Minibinder design against the FilR1 middle domain-containing protein

The target was the methanogenesis regulatory protein FilR1 middle domain-containing protein from Natronoarchaeaceae.

Target sequence: MPPDTTDGRTPQDGATSREDTGPKAALIGFVEDVLDVPFDELDATTTITGPEPTPTEQLRSLVADADAAVGVLPALPTSLLDSAGEIDGLRASVVLTGAARKRLDGPALAVVESRLADTSVTLYGHDGDSPTGLLLLDETAVCVVFDAAGDPAALVVSRAPELRAWVGETCSRYRGEADVLIG

Starting binder: SSEYYDILISIAIVLLFNQDGEDQKEIVKEILEEIDDILEELKKDLDDPENRKLFKELKKIRKGFKKWLKEN

Predicted structure:
Amino acid sequence: MPPDTTDGRTPQDGATSREDTGPKAALIGFVEDVLDVPFDELDATTTITGPEPTPTEQLRSLVADADAAVGVLPALPTSLLDSAGEIDGLRASVVLTGAARKRLDGPALAVVESRLADTSVTLYGHDGDSPTGLLLLDETAVCVVFDAAGDPAALVVSRAPELRAWVGETCSRYRGEADVLIG
Amino acid sequence: SSEYYDILISIAIVLLFNQDGEDQKEIVKEILEEIDDILEELKKDLDDPENRKLFKELKKIRKGFKKWLKEN
Repeated sequence: MPPDTTDGRTPQDGATSREDTGPKAALIGFVEDVLDVPFDELDATTTITGPEPTPTEQLRSLVADADAAVGVLPALPTSLLDSAGEIDGLRASVVLTGAARKRLDGPALAVVESRLADTSVTLYGHDGDSPTGLLLLDETAVCVVFDAAGDPAALVVSRAPELRAWVGETCSRYRGEADVLIG
Repeated sequence: SSEYYDILISIAIVLLFNQDGEDQKEIVKEILEEIDDILEELKKDLDDPENRKLFKELKKIRKGFKKWLKEN
């Protein structure tokens, strides 16, 4: 008997780069699995896969428009941290997992610490898995699948109450289990 | 100026998140040279509160980089 596909792990589906097996399908499947509802029944929900806007461009725009954020990220897109980002007015609590967490064991820690000085952003570290990035940006839930380079490959952007509640509760659980790294 | 600080930080983030191992050592050494140059310029006018702030921040980065190089 095969293992249950609800264990939260994503197999190696990105190796072929085909449209019907790509990051969009994986992200839709993730949302359907965690909420136990069909994706097309979620109100105020859309997917962003590019090319206009790219997932990176859309994510930067959503972050720039937000006053507050909570999140869990297995990758940290450097475009959210550069001087062009609009995080200086953002109040955020973000938990880093996976590769993002490990990057802050190296020399990048001092630089990220300096970039976040005088902001209201707190970064936490968590040793567990987080196959999908999760953000709650004010009242908007965002789920992110990252490519191998750590860049957003697809987004789900949603104001659906079910997804907002699930993302918020999940971010809170990760944060309660995490340690403060910066902030 | 604070513009040089912001540019340096942005470049450092991009370079350090995308490199591993021995390439990181070379990048850190190159950034340290730039930091030392900026610190010497800031030292000339530490009565300016903005310069004092940037001086303190760059010294923190320098200390972290030097510690990391000693350990790696």

All structures and effects were computed, and none was measured by experiment.

Predicted binding by the Ile9Met+Leu16Phe+Gln24Tyr mutant surpassed that of the starting design, making it the incumbent. In the binder's first helix, Met9 exchanged the target's Val111 for Leu81 while keeping Arg115. Leu16 had touched the target's Pro107 and Ala108, whereas the larger Phe16 reached Leu76, Leu81, Arg103 and Ala108. In the second helix, Tyr24 met the target's Pro107 as glutamine had. The binder shifted and lost hydrogen bonds to the target's Ser83 and Ser114, a loss that broader nonpolar contact may have outweighed.

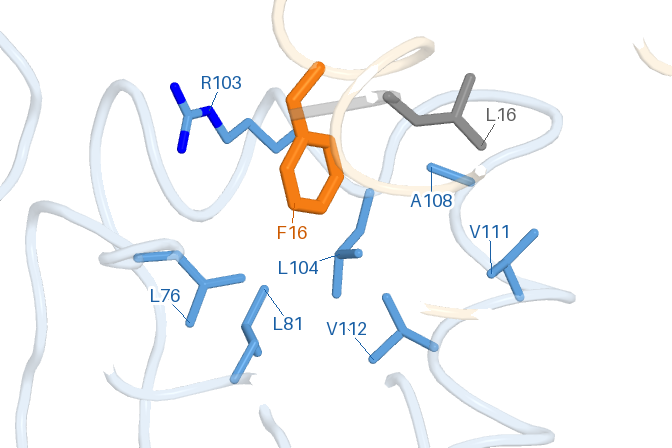
Leu16Phe near the target's Leu76, Leu81, Arg103 and Ala108, with the old side chain gray, the new one orange and target residues blue. Each close-up shows one of several predicted models, with close polar atoms joined by dashes; the description keeps to bonds found in a majority of the models.

The binder was next altered by Ile11Thr+Phe16Trp, and its predicted grip was greatly loosened. Ile11 had rested against the target's Val111, and Phe16 among Leu76, Leu81, Arg103 and Ala108. The mutant could not be placed reliably, so its contacts were unknown. Threonine may have been too polar, or tryptophan too bulky.

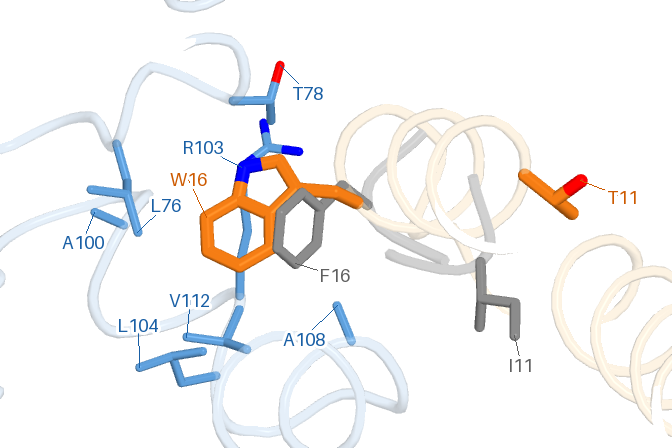
Phe16Trp and Ile11Thr, with the target's Leu76, Arg103, Leu104 and Ala108.

For Met9Tyr+Glu57Lys+Trp68Leu, predicted affinity was much diminished versus the incumbent. Met9 had contacted the target's Leu81 and Arg115. In the third helix, Glu57 had hydrogen-bonded to the target's Ser114, and Trp68 had covered Gly106 and Pro107. No dependable binding arrangement emerged, and the stiffer side chain, reversed charge and lost ring were all possible causes.

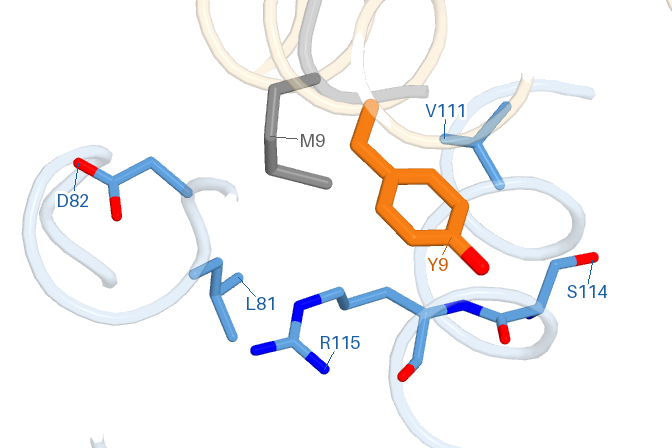
Met9Tyr beside the target's Leu81, Asp82 and Arg115.

When Tyr4Ile+Ile11Val+Val28Pro was introduced, modelled binding went down sharply. Tyr4 and Val28 had only grazed the target's Ser114 and Pro107, respectively, while Ile11 had leaned on Val111. The mutant's position on the target was uncertain. Proline lacks the backbone hydrogen needed within a helix, so it may have disrupted the binder's second helix.

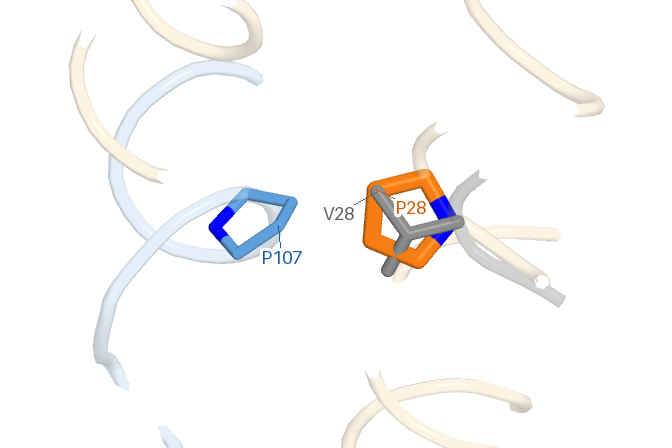
Val28Pro opposite the target's Pro107.

The Tyr24Ser+Ile61Val mutant was predicted to worsen binding greatly. Tyr24 had lain against the target's Pro107, and Ile61, in the third helix, against Ala110, Val111 and Ser114. Both substitutions shortened side chains facing the same target helix and perhaps left gaps, though no trustworthy complex was available to show this.

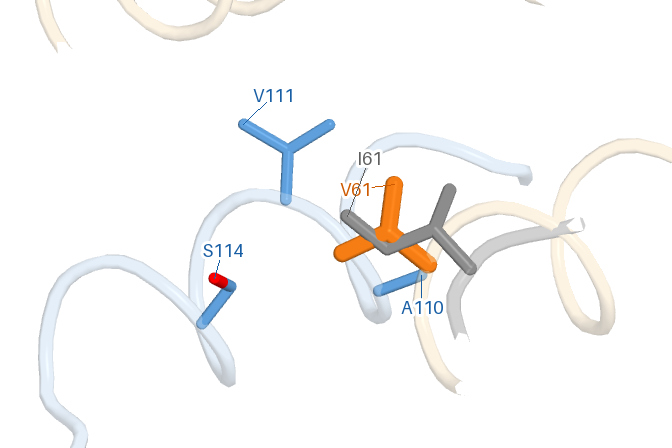
Ile61Val facing the target's Ala110, Val111 and Ser114.

Computed binding by Ile13Phe+Ile61Glu trailed far behind that of the incumbent. Ile13 had touched the target's Thr78, and Ile61 the largely nonpolar patch around Ala110 and Val111. The model gave no clear placement. A ring at binder position 13 could have caused crowding, and a carboxylate at 61 would probably have been costly to bury.

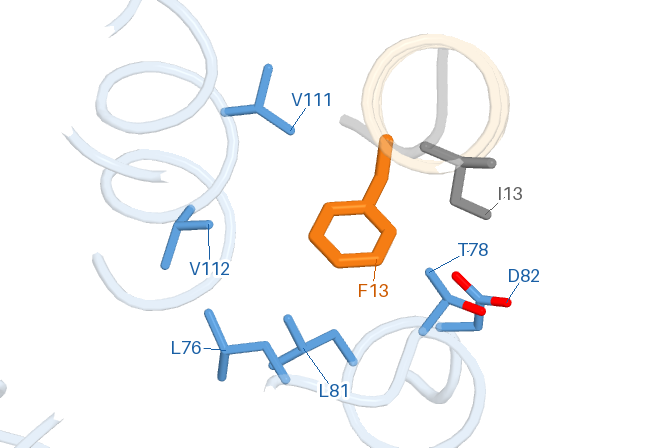
Ile13Phe with the target's Leu76, Thr78 and Leu81.

With Ala12Leu+Ile13Val, the binder's predicted grip tightened greatly, and this mutant became the incumbent. In the first helix, Ala12 had scarcely reached the target's Val111, but Leu12 engaged Ala108, Val111 and Val112. The smaller Val13 kept the contact with the target's Thr78, and the binder's Met9 gained Thr78 and Asp82. Filling hydrophobic space at position 12 was the likeliest explanation, although the substitutions were not tested separately.

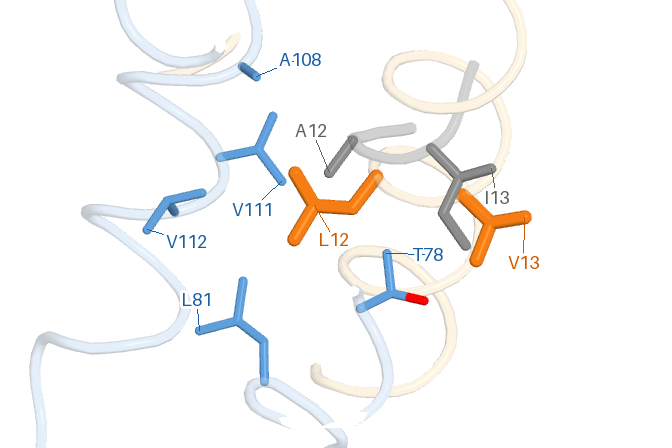
Ala12Leu and Ile13Val against the target's Thr78, Ala108, Val111 and Val112.

Expected affinity for Leu8Ile+Ile11His was far below the incumbent's. In the first helix, Leu8 had spanned the target's Val111, Ser114 and Arg115, with Ile11 also on Val111. The new contacts could not be established. Branching nearer the backbone may have spoiled the fit at position 8, or polar histidine may have been a poor partner for the target's valine.

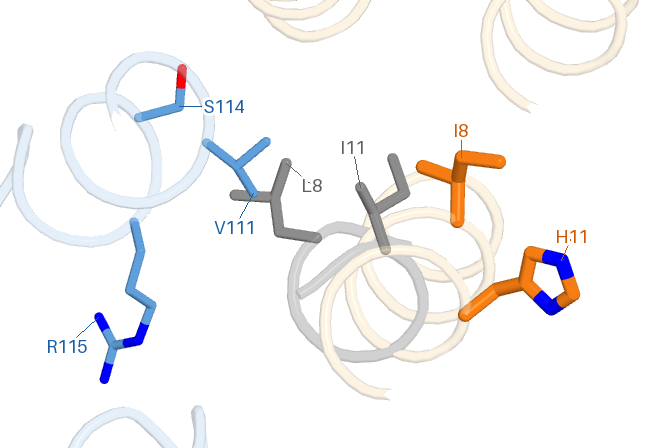
Leu8Ile and Ile11His laid onto the earlier design's pose, near the target's Val111, Ser114 and Arg115.

On making Met9Phe+Lys60Asn+Phe65Ala, predicted binding fell steeply. Met9 had reached the target's Thr78, Leu81, Asp82 and Arg115. In the third helix, Lys60 had just brushed the target's Ala110, while Phe65 had covered Pro107 and Val111. The mutant lacked a credible placement. Alanine removed a broad hydrophobic surface, and phenylalanine may have fitted less readily than flexible methionine.

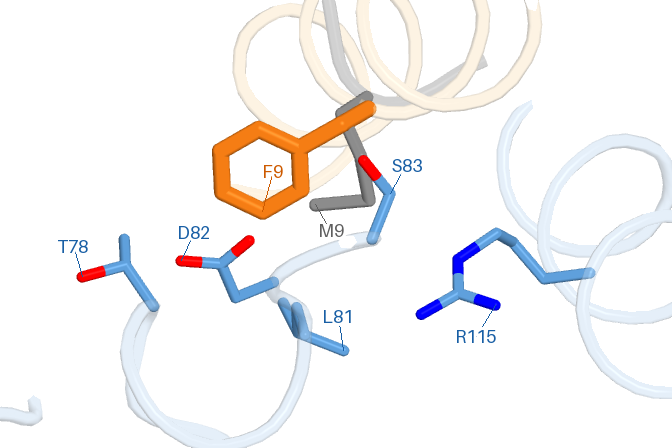
Met9Phe among the target's Thr78, Leu81, Asp82 and Arg115.

The Leu8Phe+Phe65Tyr mutant was expected to weaken binding severely. Leu8 and Phe65 had both contacted the target's Val111, with Leu8 extending to Ser114 and Arg115, and Phe65 to Pro107. How the mutant would sit was unresolved. There may have been little room there for an added ring or hydroxyl.

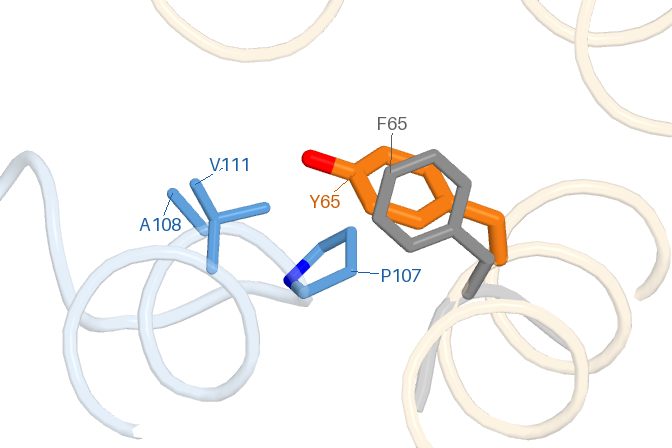
Phe65Tyr beside the target's Pro107, Ala108 and Val111.

Modelled binding by Leu12Met+Lys60Phe trailed that of the incumbent. Met12 kept the target's Val111 and Val112, gave up Ala108, and reached Thr78, Leu81 and Arg115. Phe60 settled against the target's Ala110 and Glu113, where lysine had hardly made contact. These wider contacts did not explain the decline.

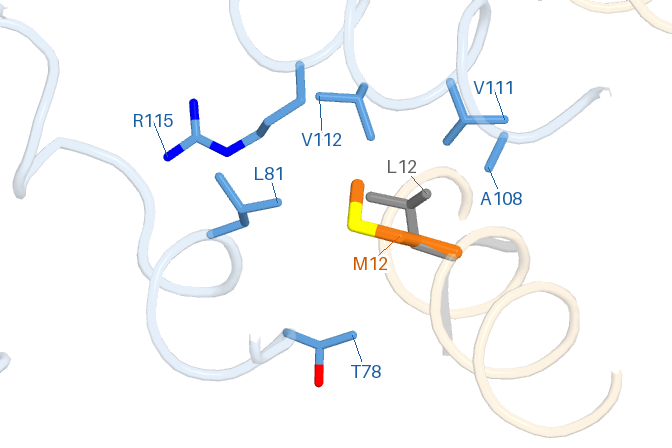
Leu12Met with the target's Thr78, Leu81, Val111, Val112 and Arg115.

After Tyr24Asp+Phe65Leu, the binder's computed grip was much looser. Asp24 made no lasting target contact, and Leu65 retained only the target's Val111, so both positions let go of Pro107. The binder shifted, with its Leu15 and Phe16 gaining contacts while Tyr4, Tyr5 and Leu8 lost some at the target's Ser114 and Arg115. Aromatic rings stack well on proline, and their removal probably contributed.

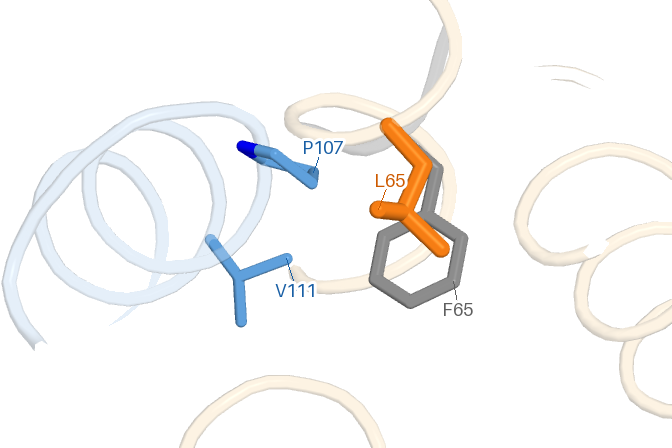
Phe65Leu near the target's Pro107 and Val111, with the old binder laid onto the new pose.

For Leu12Ile+Phe17Glu, predicted affinity improved, and the mutant replaced the incumbent. Ile12 kept the target's Val111 and Val112 while trading Ala108 for Leu81 and Arg115. Binder position 17, in the first helix, had no persistent target contact before or after. The binder's Tyr5 also gained the target's Ala84, and Phe16 gained Leu81. Isoleucine may have fitted the hydrophobic site more snugly, but an indirect effect of Glu17 could not be excluded.

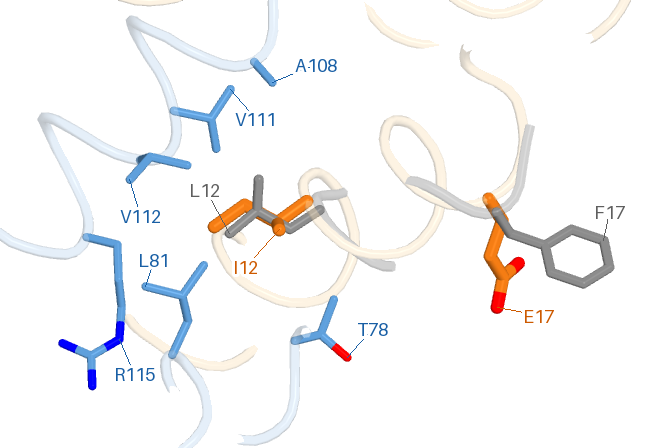
Leu12Ile and Phe17Glu, with the target's Leu81, Val111, Val112 and Arg115.

When Glu33Lys+Glu57Lys was made, expected binding went down. Position 33, in the binder's second helix, did not engage the target with either charge. Lys57 replaced the hydrogen bond to the target's Ser114 with a salt bridge to Asp118. The binder's Ile61 gained Ser114, but Tyr4 lost its hydrogen bond to that residue's backbone, and Met9 and Ile12 lost the target's Arg115. The salt bridge apparently did not compensate.

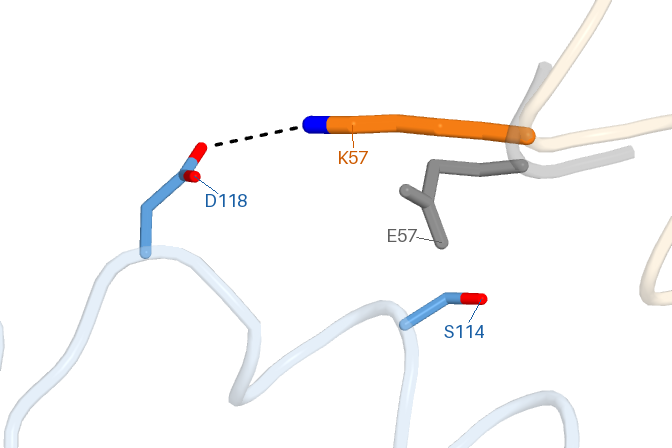
Glu57Lys near the target's Ser114 and Asp118.

The Ile12His+Ile61Leu mutant was predicted to worsen binding greatly. Of Ile12's partners on the target, His12 kept Val112 and lost Leu81, Val111 and Arg115, whereas Leu61 preserved the contacts with Ala110 and Val111. The binder's Tyr4, Ile11 and Phe16 also lost contacts. This pointed toward a polar ring being unsuited to the hydrophobic site at position 12.

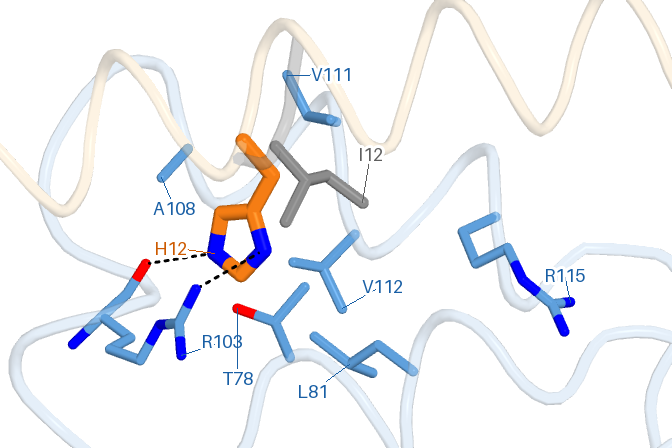
Ile12His among the target's Leu81, Val111, Val112 and Arg115.

The best design overall carried Ile9Met+Ala12Ile+Ile13Val+Leu16Phe+Phe17Glu+Gln24Tyr and was predicted to bind far better than the start, with a confidently modelled interface.

Final binder: SSEYYDILMSIIVVLFENQDGEDYKEIVKEILEEIDDILEELKKDLDDPENRKLFKELKKIRKGFKKWLKEN

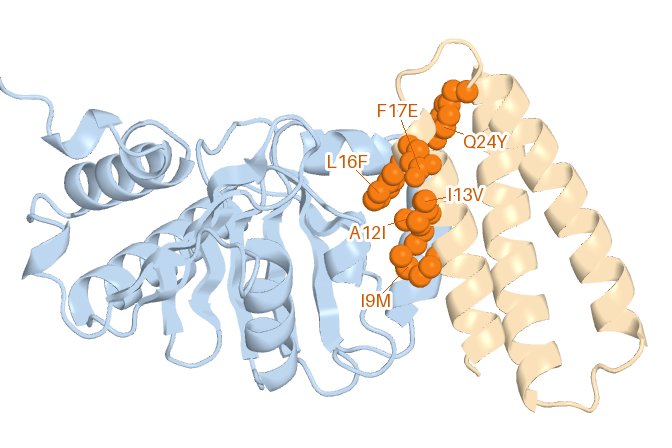
The whole final complex, with the target pale blue, the binder pale orange and side chains that differ from the start as orange spheres.

The predictions favored hydrophobic coverage of the target helix running from Pro107 to Arg115 and of the neighboring Leu76, Thr78 and Leu81. Binder position 12 was best served by a branched aliphatic residue, isoleucine or leucine, against the target's Val111 and Val112. Around it, the favored binder residues were Leu8, flexible Met9, Ile11, compact Val13 and aromatic Phe16. Rings at binder positions 24, 65 and 68 covered the target's Pro107, and Ile61 met Ala110 and Val111. At the polar edge, the binder's Tyr4 and Glu57 hydrogen-bonded to the target's Ser114, and Lys53 paired with Asp118.

The predictions disfavored mutants with polar residues at binder positions 11, 12 or 61, new or larger rings at 8, 9, 13 or 16, smaller side chains at 24, 65 or 68, lysine at 57, or proline within a helix. Because every mutant combined substitutions, these preferences remained inferences about individual positions.